Student: A phenylalanine stands on a helix of this target, with a methionine, an arginine and an aspartate nearby. The target is a DUF721 domain-containing protein from Acidobacteriota, possibly just one domain of it, and the design is a 79-residue minibinder.

Target: MKQSRPVARQPQNALNQYVAALEEVYPAAKGRAHITVRSDNRVMVSVPLPTRVRERMRLFDQMAEVGTKLLLETDQYIILSGQ

Starting binder: MSEEIRSTLTSLSIIAGGILDALRKILLALEELEEEVEKSGEDLEAVKKIIKVGTANADADYNKTNFLKKSVDAVLANN

How does the binder meet that phenylalanine?

Tutor: That is the target's F60, and the binder's second helix lays D59, Y62 and N63 against it. The first helix covers the target's V53 and M57. All structures and outcomes here are computed, with predicted complexes judged at their interface and nothing measured. Each variant is compared with the reference, the best design so far.

Student: What does R24E/E31A do in the binder's first helix?

Tutor: It ranks worse. Position 24 stays against the target's M57 and gains a salt bridge to R54. But where E31 packs on the target's V53 and hydrogen-bonds to its backbone, alanine hardly reaches. The binder's Y62 and N66 also lose their hydrogen bonds to D61. These losses may outweigh the gains.

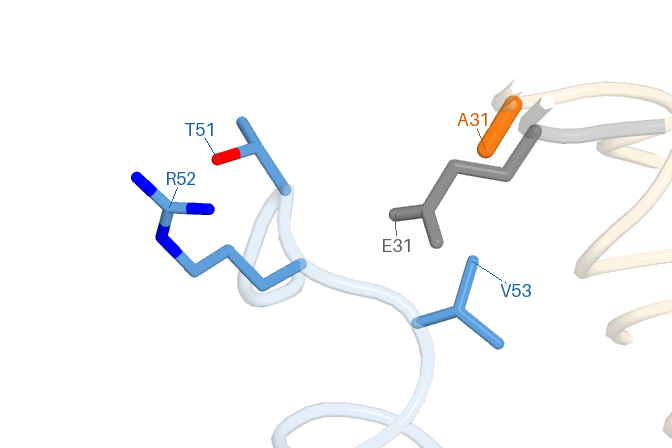
E31A beside target T51, R52 and V53, with the old side chain gray, the new one orange and target residues blue. Dashes in these pictures mark polar contacts in a single prediction; some don't hold up in repeat predictions, and the text doesn't count them.

Student: And L28Q/F67S, one swap in each helix?

Tutor: It comes out far behind in the prediction, with no reliable pose. In the reference, L28 rests on the target's V53 and R54, while F67 lies across the target's G67, T68, L71 and Y77. Both swaps trade hydrophobic surface for polar groups.

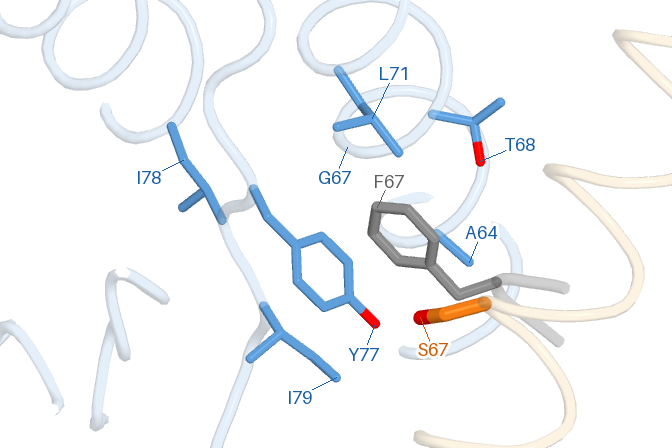
F67S near target G67, T68, L71 and Y77.

Student: What about L28F/F67D?

Tutor: It also ranks far worse, and its placement is uncertain. Position 28 stays hydrophobic but grows, while 67 acquires a charge that is probably costly to bury. The effects can't be separated.

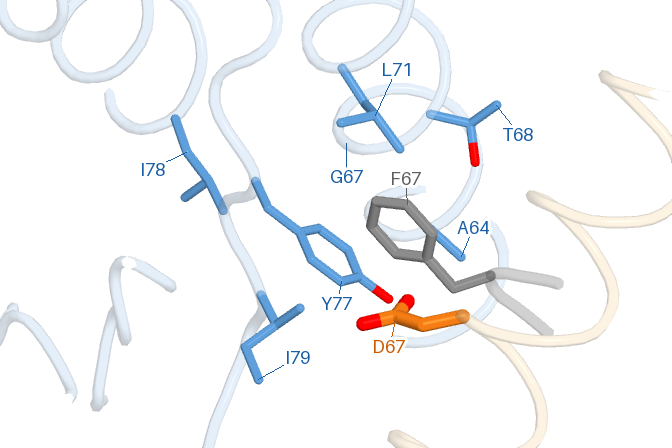
F67D near target G67, T68, L71 and Y77.

Student: L27R/F67S?

Tutor: It is predicted to bind far more weakly, again without a trustworthy pose. The first helix's L27 packs on the target's V53 and M57, an unpromising place for a charge, though the change at 67 could be enough by itself.

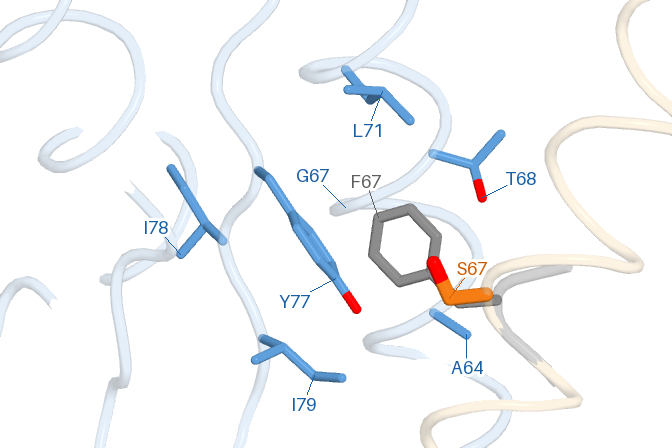
F67S, with the variant laid onto the earlier design's pose, near target G67, T68, L71 and Y77.

Student: What does F67S do alone?

Tutor: It ranks far worse. Serine only grazes the target's A64, T68, Y77 and I79. A glycine in a helix, like the target's G67, leaves room for a ring to lie close, and serine seems too small and polar to fill that space.

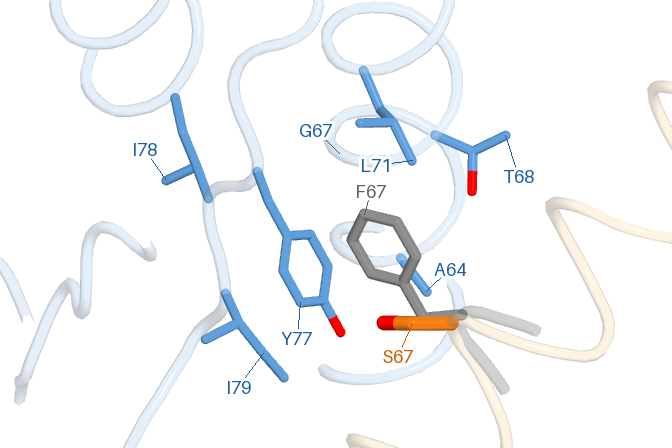
F67S among target A64, G67, T68, L71, Y77 and I79.

Student: How does L44N/A46E fare?

Tutor: It comes out ahead in the prediction and becomes the reference. Position 44 is in a binder loop and 46 in the second helix. Neither steadily touches the target before or after, so contacts don't explain the gain.

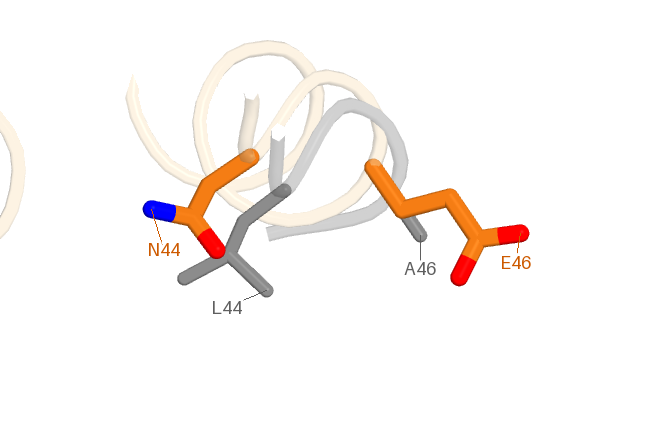
L44N/A46E, with no target residue close enough to be drawn.

Student: And A58V/N66E, in the second helix?

Tutor: The pair is predicted to impair binding severely, and no dependable pose emerges. A58 has no steady target contact, whereas N66 hydrogen-bonds to the target's D61 and packs on A64. Glutamate might repel D61, but valine, which suits helices less than alanine, could contribute.

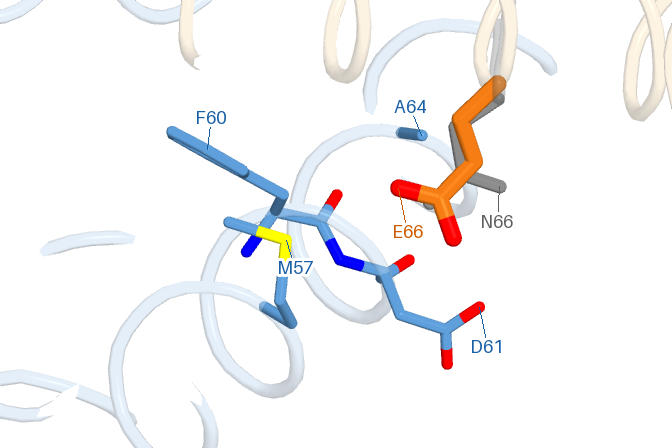
N66E near target M57, F60, D61 and A64.

Student: R24Y/L28M?

Tutor: It ranks about level, so the reference stays. R24 has no steady contact in this reference, and tyrosine there packs on the target's V53 and M57. Methionine at 28 keeps V53 but loses R54. The gain and loss may cancel.

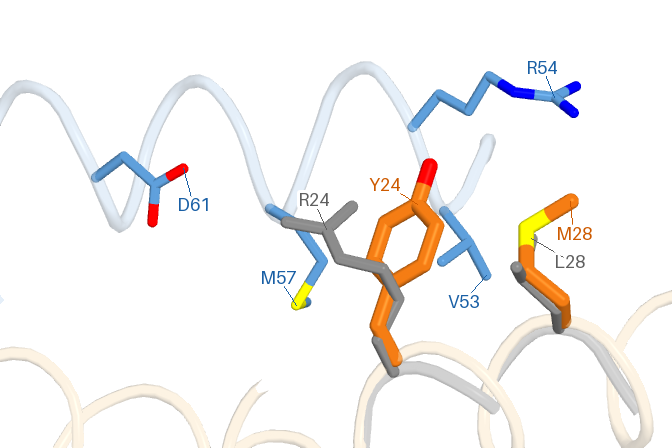
R24Y/L28M near target V53, R54, M57 and D61.

Student: What happens with F67S/K70N?

Tutor: It falls far behind in the prediction. Asparagine, a turn further along the second helix, keeps lysine's packing on the target's A64 and E65 and adds a hydrogen bond to T68. That apparently can't make up for a serine that scarcely touches the ring's patch.

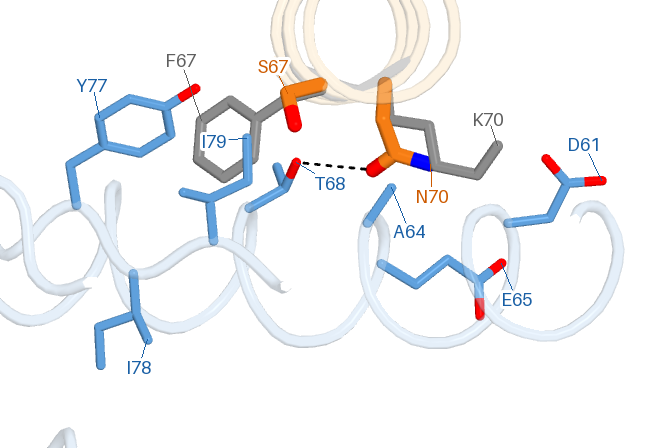
F67S/K70N near target A64, E65, T68 and Y77.

Student: And L28Q/Y62I?

Tutor: It ranks far worse, with no pose to rely on. In the reference, Y62 packs on the target's M57 and F60 and hydrogen-bonds to D61. Isoleucine has neither the ring nor the hydroxyl, but L28's hydrophobic side chain goes too, so the blame is unassigned.

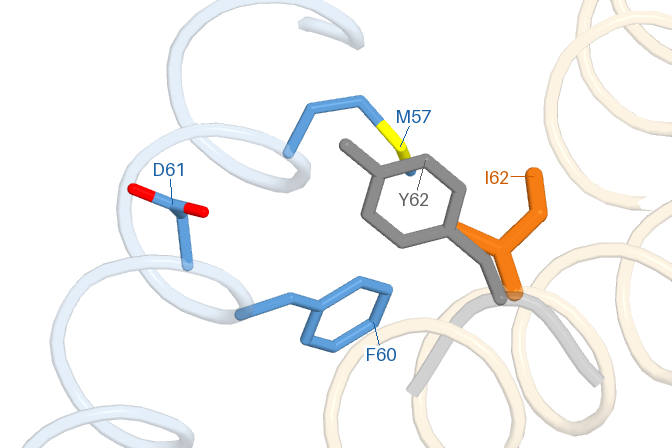
Y62I near target M57, F60 and D61.

Student: N63S/F67S?

Tutor: Predicted binding is much weaker. Serine at 63 keeps asparagine's contact with the target's F60 and its hydrogen bond to the L80 backbone, giving up I79. Serine at 67 retains only Y77 from the ring's patch, which is probably the larger loss given how F67S fares alone.

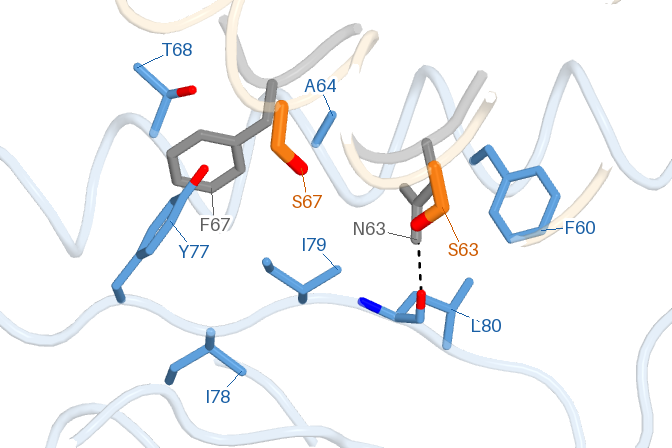
N63S/F67S near target F60, Y77, I79 and L80.

Student: What about D59E?

Tutor: It ranks worse. Both acids pack on the target's R56 and F60 and form a salt bridge with R56, so those contacts don't explain it. The binder's L27 slips off V53 while L28 gains M57, hinting that the longer side chain shifts the fit.

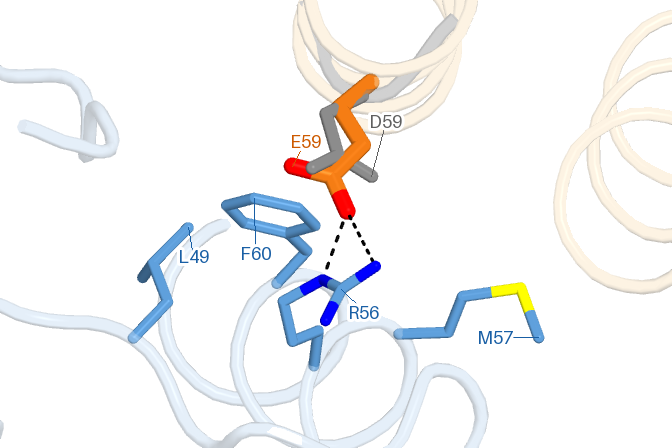
D59E near target L49, R56, M57 and F60.

Student: How does N63S/K64E do?

Tutor: It is predicted to bind more tightly and is the new reference. The binder's K64, in the second helix, sits near the like-charged R42 on a target strand. Glutamate turns that into a salt bridge and packs on I79. S63 leaves I79 but holds F60 and the L80 backbone. The charge reversal is the likely cause, though neither swap appears alone.

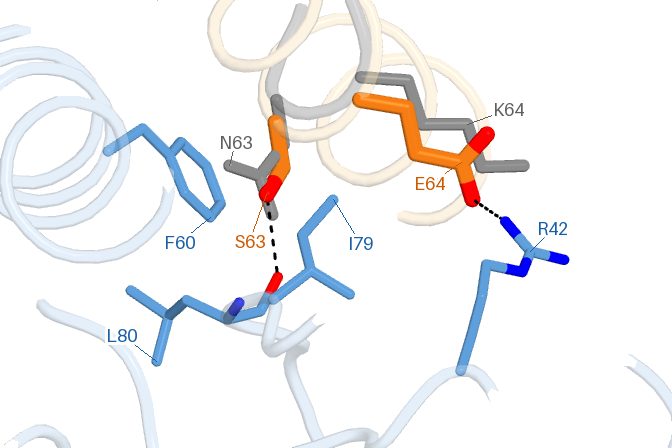
N63S/K64E near target R42, F60, I79 and L80.

Student: And N66S?

Tutor: It ranks better and is carried forward. Serine keeps the hydrogen bond to the target's D61 while shedding asparagine's packing on D61 and A64. The binder's Y62 and K70 now pack on D61, so a smaller donor may let its neighbours settle closer.

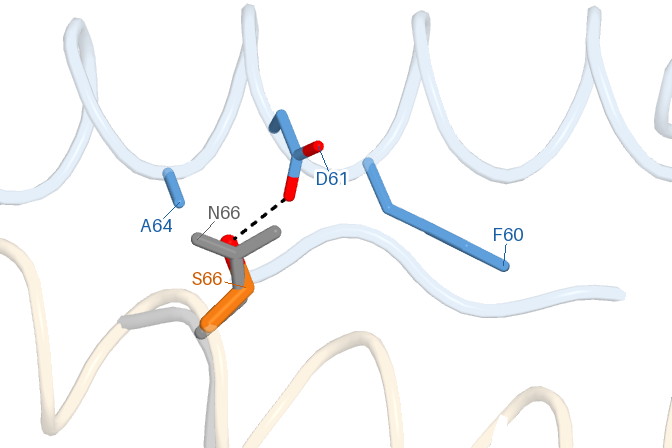
N66S near target F60, D61 and A64.

Student: What does D59F/N78E do?

Tutor: It comes out behind in the prediction. The ring spreads over the target's V53, R56, M57, F60 and G82, but the salt bridge to R56 is gone. Near the binder's end, N78 brushes the target's L72, while glutamate makes no steady contact. The extra packing seems not to cover the losses.

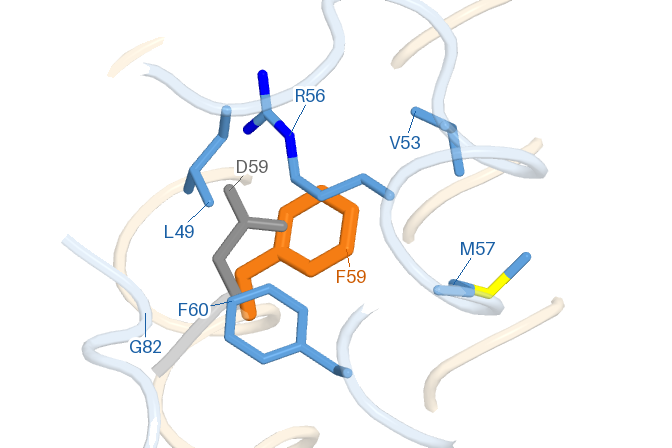
D59F near target V53, R56, M57, F60 and G82.

Student: S66E/F67S?

Tutor: It ranks far worse. E66 hydrogen-bonds to the backbone of the target's D61 but brings like charges together, and the binder's Y62 loses its hold on D61. S67 again leaves the ring's patch nearly bare, so glutamate's share is unclear.

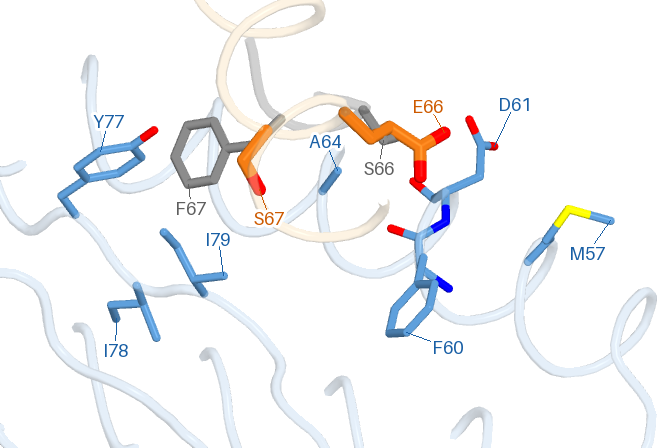
S66E/F67S near target D61, A64, Y77 and I79.

Student: And E35S, in the first helix?

Tutor: Predicted binding is essentially unchanged, and the reference stays. E35 forms a salt bridge with R52 in a target loop, and serine makes no steady contact. The bridge seems dispensable, perhaps because the binder's E31 also pairs with R52.

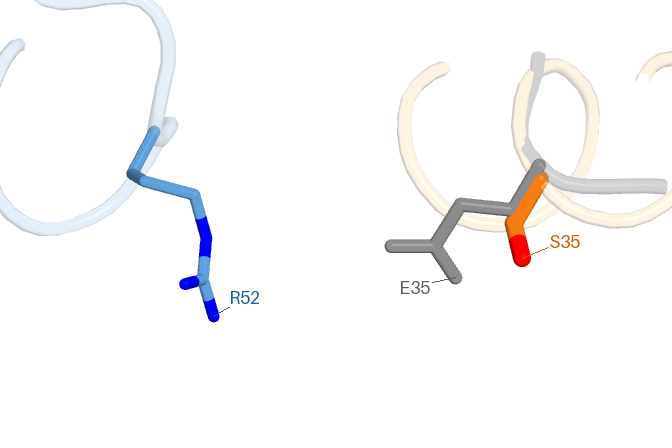
E35S near target R52.

Student: D59V?

Tutor: It is predicted to impair binding. Valine still touches the target's F60 but loses both the packing and the salt bridge with R56. Since glutamate also falls short, this position seems to need aspartate's charge and short reach together.

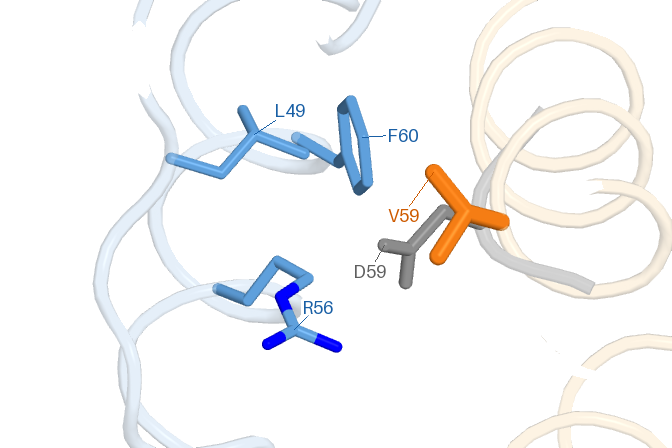
D59V near target L49, R56 and F60.

Student: What about L27F/D59I?

Tutor: It ranks worse. F27 adds the target's M57 to its contact with V53, and I59 packs on L49, R56 and F60. Yet the R56 salt bridge disappears, as do the binder E31's links to R52 and the V53 backbone. Added hydrophobic contact again seems a poor trade for polar pairings.

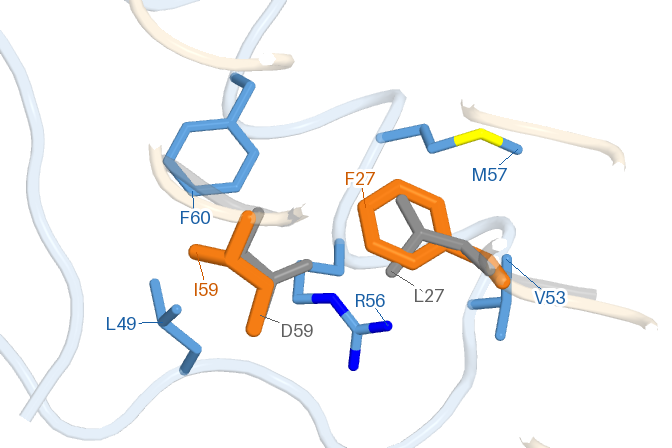
L27F/D59I near target L49, V53, R56, M57 and F60.

Student: Which design is best overall?

Tutor: The one carrying L44N/A46E/N63S/K64E/N66S. It ranks far better than the start, and its interface is predicted with confidence.

Final binder: MSEEIRSTLTSLSIIAGGILDALRKILLALEELEEEVEKSGEDNEEVKKIIKVGTANADADYSETSFLKKSVDAVLANN

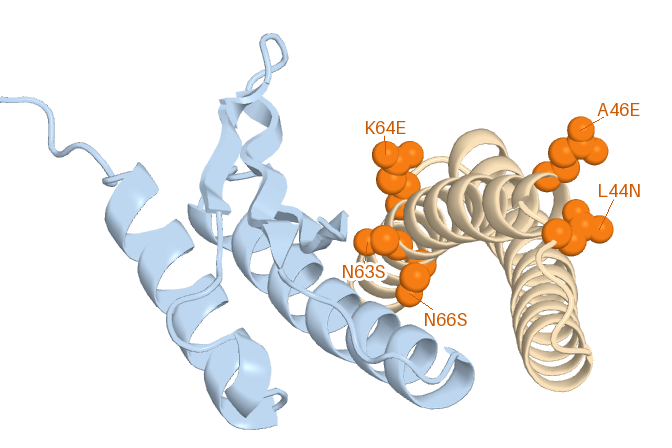
The final complex, with the target pale blue, the binder pale orange and side chains that differ from the start as orange spheres.

Student: So what does this target want from a binder?

Tutor: Most clearly, the predictions favor a large hydrophobic ring at binder position 67, covering the target's G67, T68, L71, Y77 and I79. They also favor aspartate at 59 against the target's R56 and F60, and a small hydrogen-bond donor at 66 for D61.

With less certainty, since these swaps come in pairs, they favor an acid at 64 facing the target's R42, with serine at 63 bonding to the L80 backbone. The same caution covers keeping tyrosine at 62 on M57, F60 and D61, hydrophobic side chains at 27 and 28 over V53, and glutamate at 31 for R52 and the V53 backbone.

They argue against a small polar or charged residue at 67, a longer or hydrophobic one at 59, and probably like charges beside the target's R42 or D61.